# A minibinder against a Nocardia MarR family regulator

## The starting design

The starting design was a 92-residue helical minibinder set against a MarR family transcriptional regulator from Nocardia.

Target sequence: MRVSAERDELVQRMMVLGREMSTVAVMHHAAVGERLGISAAEGKTLELLQRLGPLTPGELAKSCGLAANTTTYLVARLEKKGYIRRSPHPHDSRKVLLEVDPATWAAGTEFYVDFSAKMQRLLAGYTPDQLRLLLHFSEEVIRINEEAIADLAEG

Starting binder sequence: MTLEELEERVRELVDKYFGDNLTEEEVEQIVEIVKETAKAARDGNKKELREKLVELVKFAFEHLGRGSKADQFLHDIINLIGYYVYTERESS

Modelled complex:
Amino acid sequence: MRVSAERDELVQRMMVLGREMSTVAVMHHAAVGERLGISAAEGKTLELLQRLGPLTPGELAKSCGLAANTTTYLVARLEKKGYIRRSPHPHDSRKVLLEVDPATWAAGTEFYVDFSAKMQRLLAGYTPDQLRLLLHFSEEVIRINEEAIADLAEG
Amino acid sequence: MTLEELEERVRELVDKYFGDNLTEEEVEQIVEIVKETAKAARDGNKKELREKLVELVKFAFEHLGRGSKADQFLHDIINLIGYYVYTERESS
């Protein structure tokens, strides 16, 4: 009845906001990338190296889902910009590892310190029970997206 | 949150990520680096913040290696600094 119509309206608003939040998050990371002079693809490459650690070019290509020649191009651009460096592979002197330069990590992170403070202020406005609800919702949304990505890779 | 309370939480994170793999001198080193980073962030000193973040990252890479462990430690530290800055703004 009226409760059902209100619930439908709230659900529809949440679906719209979820899409908008995703768009704005992408735009935020792109804006940081522009301050660093890097493309979205270069930014993804750096994020993977930061999170996964030193990778060979082949491992990086697999992690990015990119062709080898595309990965070579991105690596060359990032290396020219000073954002990644090569180091000898510990177990095969013919191989190299690609890794993020510490100053690059620091420069990217600098733009997120003030943002983190603002997010902390926002979260302080919620009770523990409300935070538990937000955590549950967020974890489920992540899981749904991961499942959708996996389904598309299979099909 | 005071700097003393921040230091206590930093020591907890250091213990979580490094365990017994740091000397007492290295523990004091990373605690001081984080405190200086937090003060630079609090004060809006962008040059000092950048310099201390480089020191922080170099320490993490040296003692945790480059990869997910160092990345998670660094993110936890940045979020802790964000909390410190937030509480300092609310108290002024």
């Amino acid at each position: 009845m009226r409760v059902s119509a209100e619930r439908d309206e709230l659900v529809q608003r949440m679906m719209v906001l979820g899409r908008e939040m995703s768009t704005v998050a992408v735009m935020h990371h792109a804006a940081v990338g522009e301050r660093l002079g890097i493309s979205a693809a270069e930014g993804k490459t750096l994020e993977l190296l930061q999170r996964l650690g030193p990778l060979t070019p082949g491992e990086l290509a697999k992690s990015c889902g990119l062709a080898a020649n595309t990965t070579t191009y991105l690596v060359a651009r990032l290396e020219k910009k000073g954002y990644i460096r090569r180091s000898p592979h510990p177990h095969d002197s013919r191989k190299v590892l690609l890794e993020v330069d510490p100053a690059t990590w620091a420069a990217g992170t600098e733009f997120y310190v003030d943002f983190s403070a603002k997010m902390q202020r926002l979260l302080a406005g919620y009770t523990p029970d409300q935070l538990r609800l937000l955590l549950h919702f967020s974890e489920e949304v992540i899981r749904i997206n991961e499942e959708a990505i996996a389904d598309l890779a299979e099909g | 949150m005071t700097l003393e309370e921040l230091e206590e939480r930093v020591r907890e994170l250091v213990d979580k990520y490094f365990g017994d793999n740091l000397t007492e001198e290295e523990v004091e080193q990373i605690v001081e680096i984080v405190k200086e980073t937090a003060k630079a962030a609090r004060d809006g000193n962008k040059k000092e913040l950048r310099e201390k973040l480089v020191e922080l990252v170099k320490f993490a890479f040296e003692h945790l290696g480059r990869g997910s462990k160092a990345d998670q430690f660094l993110h936890d530290i940045i979020n802790l600094i964000g909390y410190y800055v937030y509480t300092e703004r609310e108290s002024s």

All structures and changes in binding described here were computed, not measured.

Binder helices 3 and 4 lay along the target helix spanning P102 to A124. The binder's L53, V54, V57, K58 and F61 covered its first turns, while L74, I78, Y83, V85 and Y86 continued along it. Binder R50, R89 and E90 formed salt bridges with target E110, D114 and R121, respectively. From the loop between the two helices, binder R66 reached target P54 and E99.

## S68L

Carrying S68L, the binder was predicted to be essentially unchanged in binding. Position 68, on helix 4, hydrogen-bonded to target R51 backbone to backbone, which leucine could do as well as serine. Binder D71 lost its packing against that arginine, and binder E90 its salt bridge, at no evident cost. The starting sequence remained the working design.

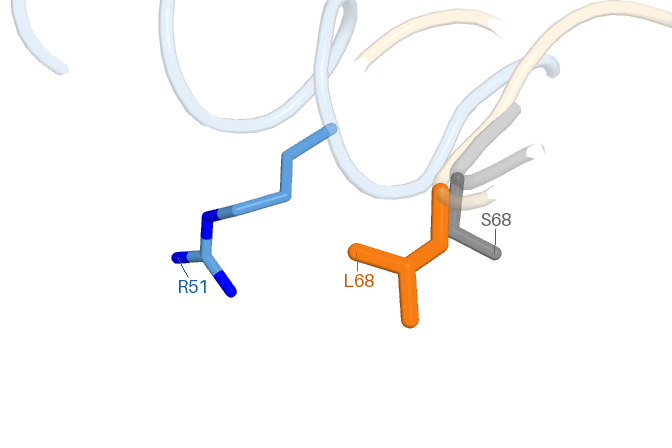
S68L beside target R51, with the old side chain gray, the new one orange and target residues blue. These views use one predicted model apiece and draw its polar contacts as dashes; some don't hold up in repeat predictions, and the text doesn't count them.

## R89K

Judged against the working design, the R89K candidate's predicted hold on the target was looser. Arginine on helix 4 had paired with target D114, whereas lysine only grazed it. Charge alone apparently could not replace arginine's reach in this setting, and R89 stayed.

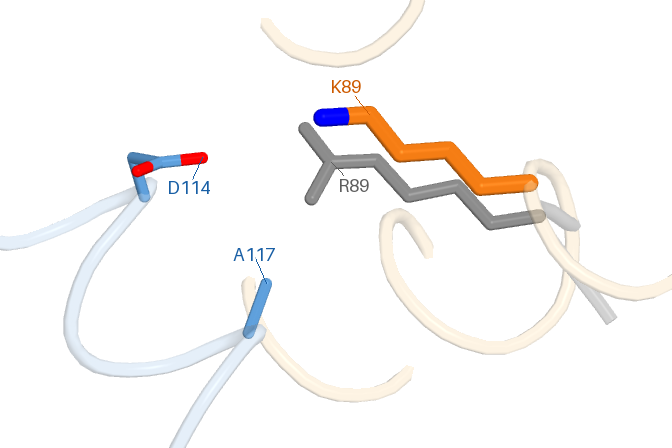
R89K with target D114 and A117.

## L49Y+R50L+I81W+R89V

Put simply, L49Y+R50L+I81W+R89V made the modelled binder stick far less tightly. The candidate removed the arginines that paired with target E110 and D114, and put bulky rings at positions that had only skimmed target V113. Lost charge or crowding could have contributed, but no reliable bound arrangement emerged and no substitution could be singled out. All were discarded.

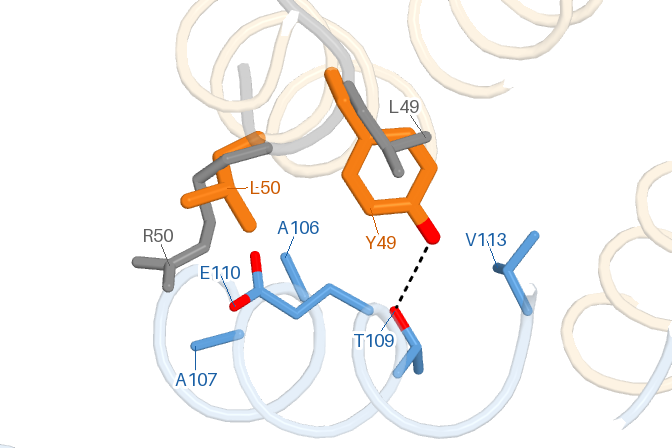
R50L and L49Y with target A106, A107, T109, E110 and V113.

## Q72S

Bearing Q72S, the binder was expected to bind with about the same strength. Neither side chain at this helix 4 position made lasting contact with the target, which probably explained the indifference. Q72 was retained.

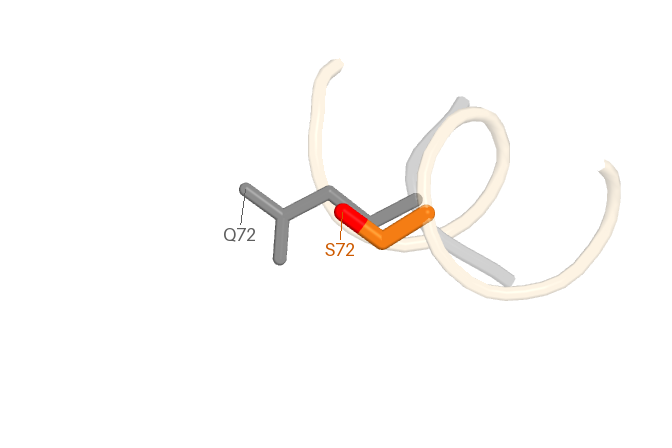
Q72S, with no target residue near enough to draw.

## K46N+D71E+H75S+E90Q

The takeaway for K46N+D71E+H75S+E90Q was that predicted binding deteriorated. Neutral Q90 gave up the salt bridge to target R121, and E71 merely brushed target Q50, R51 and W105, where aspartate had rested against R51. Binder position 46 stayed marginal and 75 had no stable contact. The weakened interactions were plausible but inseparable causes, and the set was dropped.

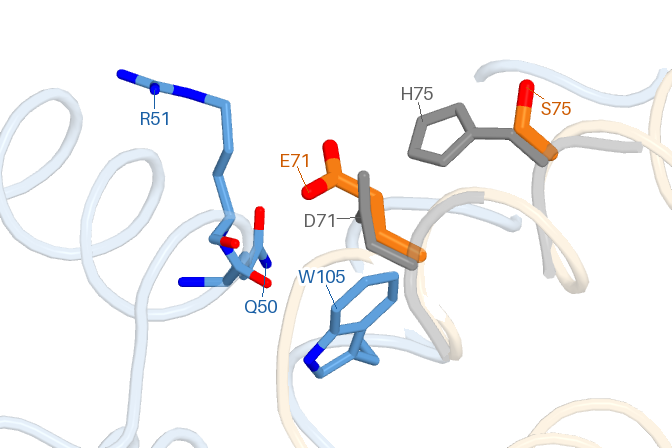
D71E and H75S with target Q50, R51 and W105.

## R89N

Carrying R89N, the binder was impaired in computed binding relative to the working design. Short, neutral asparagine lost the link to target D114, and binder Y86 also came away from target A117. Either loss may have mattered in this background, and arginine was kept.

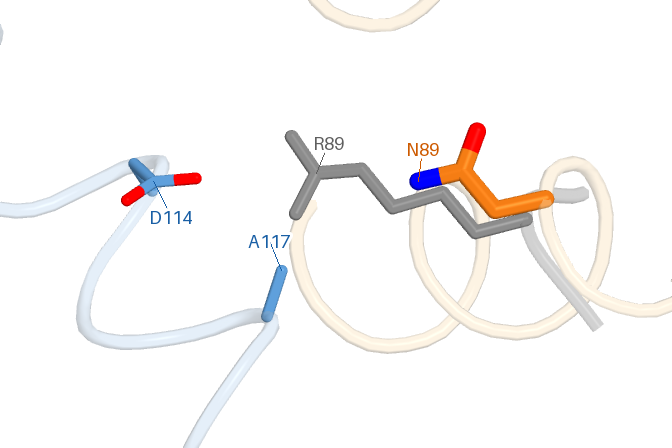
R89N with target D114 and A117.

## F61M

Judged against the working design, the F61M candidate's predicted hold was far firmer. Phenylalanine on helix 3 had leaned on target P102 alone, but methionine nestled against target E99, P102 and W105. A flexible, nonpolar chain seemed to fit this site better than a rigid ring.

Nearby, binder V57 gained packing with target A106, and binder G67 a backbone hydrogen bond with target L52. Binder R66 lost its salt bridge to target E99 but also escaped the like charge of target R85. This candidate became the working design.

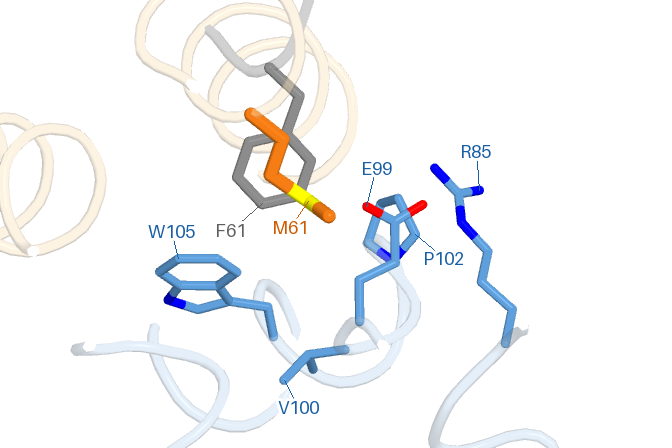
F61M with target R85, E99, V100, P102 and W105.

## M61Q

Put simply, M61Q was predicted to make the binder stick less tightly. Glutamine hydrogen-bonded to the backbone of target V100 but surrendered methionine's packing, and binder V57 parted from target A106. Since the two side chains are similar in length, the comparison suggested that nonpolar character mattered alongside flexibility. M61 stayed.

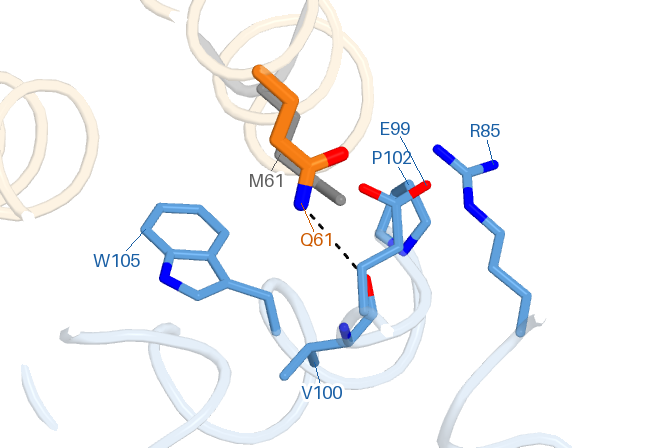
M61Q with target R85, E99, V100, P102 and W105.

## R66S

Bearing R66S, the binder bound with much the same modelled strength. In the working design, this loop arginine had engaged target P54 and paired with target E59. Serine instead touched and hydrogen-bonded to target E99, while binder G67 lost its bond to target L52. Gains and losses apparently balanced, and the substitution was not adopted.

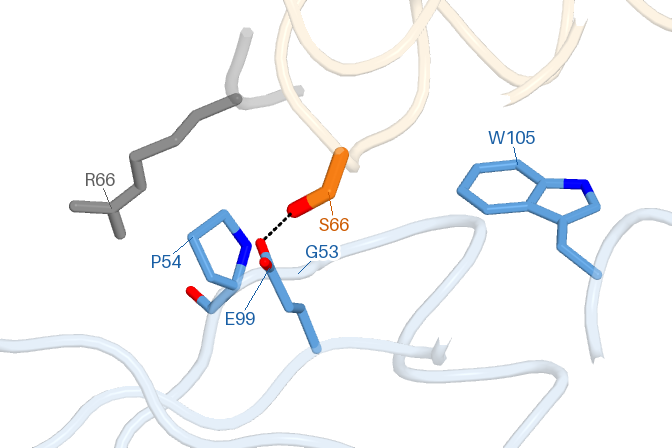
R66S with target G53, P54, E99 and W105, the old binder overlaid on the new pose.

## K46F+R50M+L53P+N79D

For K46F+R50M+L53P+N79D, the takeaway was a steep fall in predicted binding. The candidate could not be placed on the target with confidence, so any explanation was tentative. Proline may have distorted helix 3 where leucine had met target A106 and E110. Methionine could not form R50's salt bridge, and D79 put a charge where asparagine had hydrogen-bonded to target S116 and Q120. None was carried forward.

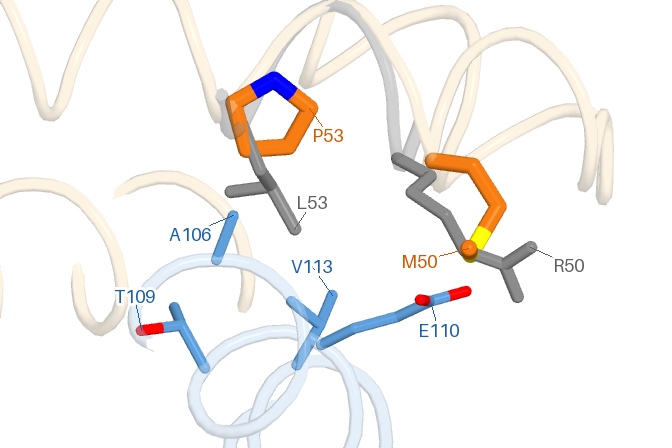
L53P and R50M with target A106, T109, E110 and V113, the candidate overlaid on the earlier design's pose.

## R89Q

Carrying R89Q, the binder was about level with the working design in predicted binding. Glutamine exchanged the salt bridge with target D114 for a hydrogen bond with target R121, so the charge pair appeared dispensable here. With nothing gained overall, R89 remained.

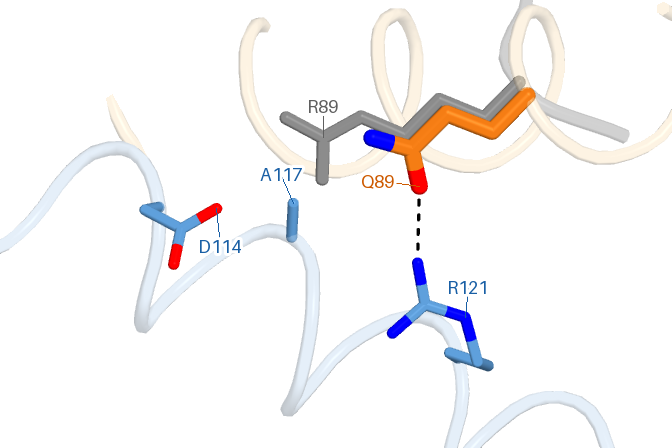
R89Q with target D114, A117 and R121.

## R89N in the M61 background

Judged against the working design, the R89N candidate's computed hold was neither firmer nor looser. Asparagine again made no lasting target contact, while binder R66 picked up packing with target L97. The same substitution had hurt before F61M, so better packing around position 61 may have reduced reliance on the bridge to target D114. The working design stood.

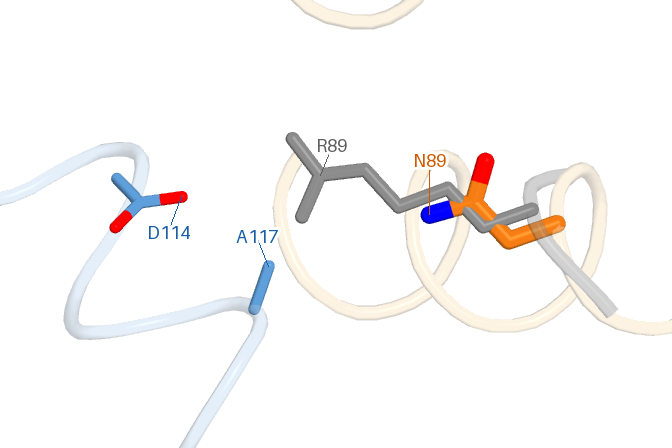
R89N beside target D114 and A117.

## D71E

Put simply, D71E left the modelled binder sticking much as before. The longer acid kept its contact with target R51 and added target Q50 and W105. These extra contacts brought no clear benefit, for reasons the structure did not reveal, and D71 stayed.

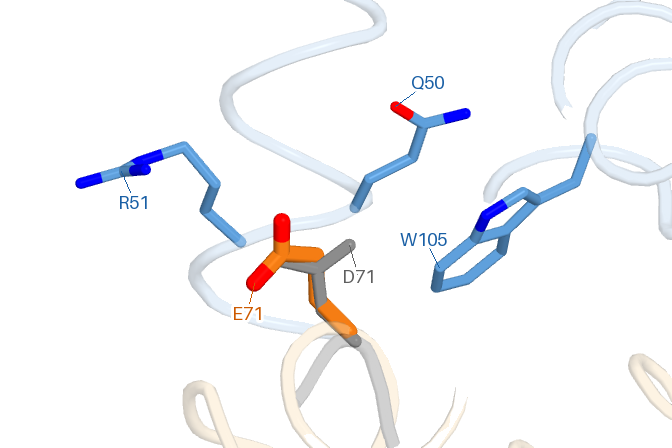
D71E with target Q50, R51 and W105.

## F18L+R66S+D71K+Y83L

Bearing F18L+R66S+D71K+Y83L, the binder was predicted to bind more strongly. K71 left target R51 to form a salt bridge with target E47 and lie against target Q50 and W105. Binder S66 hydrogen-bonded to target E99, and binder S68 gained a backbone bond to target Q50. L83 met target Q120 as tyrosine had, while position 18, on helix 1, stayed outside the interface.

Because R66S alone and D71E had changed little, the new positive charge at 71 was an attractive explanation, although no candidate isolated it. All four substitutions entered the working design.

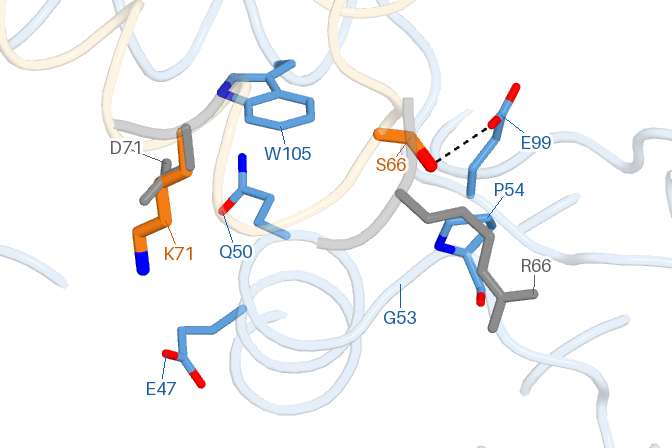
R66S and D71K with target E47, Q50, P54, E99 and W105, the old binder overlaid on the new pose.

## M61F+S66R+K71D+L83Y

The takeaway for M61F+S66R+K71D+L83Y was that computed binding deteriorated sharply. This candidate restored the starting sequence apart from L18. F61 again rested only on target P102, R66 returned near positively charged target R85, and D71 could not pair with target E47. F18L by itself thus seemed unable to sustain the gains, and the reversions were rejected.

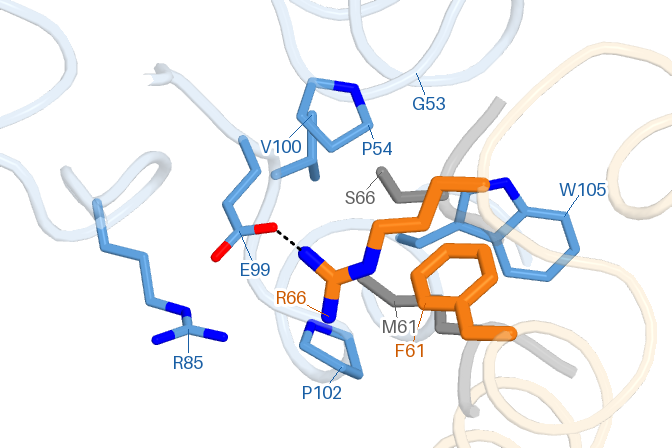
S66R and M61F with target P54, R85, E99, P102 and W105.

## The final design

The best design carried F18L+F61M+R66S+D71K+Y83L. It was predicted to bind far better than the start, with a confidently modelled interface.

Final binder sequence: MTLEELEERVRELVDKYLGDNLTEEEVEQIVEIVKETAKAARDGNKKELREKLVELVKFAMEHLGSGSKAKQFLHDIINLIGLYVYTERESS

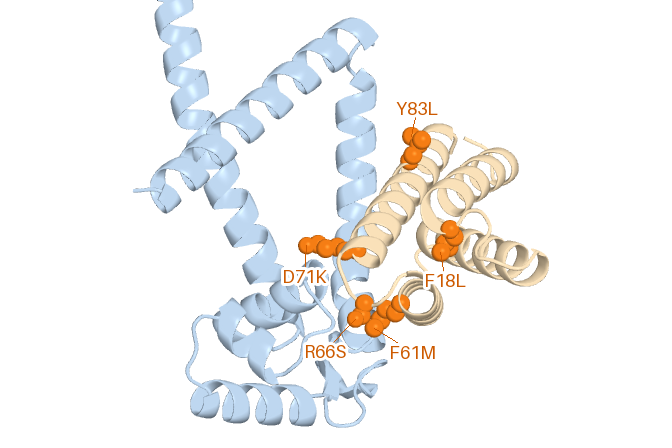
The final complex, with the target pale blue, the binder pale orange and side chains that differ from the start as orange spheres.

## What this target wants from a binder

The predictions favored a largely nonpolar face along the target helix, built from binder L53, V54, V57, L74, I78, V85 and Y86, with R50 pairing with target E110 and N79 hydrogen-bonding to target S116. The clearest preference was for flexible, nonpolar methionine at binder position 61, against target E99, P102 and W105. Lysine at 71 near target E47, serine at 66 and leucine at 83 were favored as part of a group. Arginine at 89, facing target D114, was the safest choice, though replaceable once M61 was present.

The predictions argued against phenylalanine or glutamine at 61, and against combinations that removed interface salt bridges, especially those that also added bulky rings or put proline within helix 3.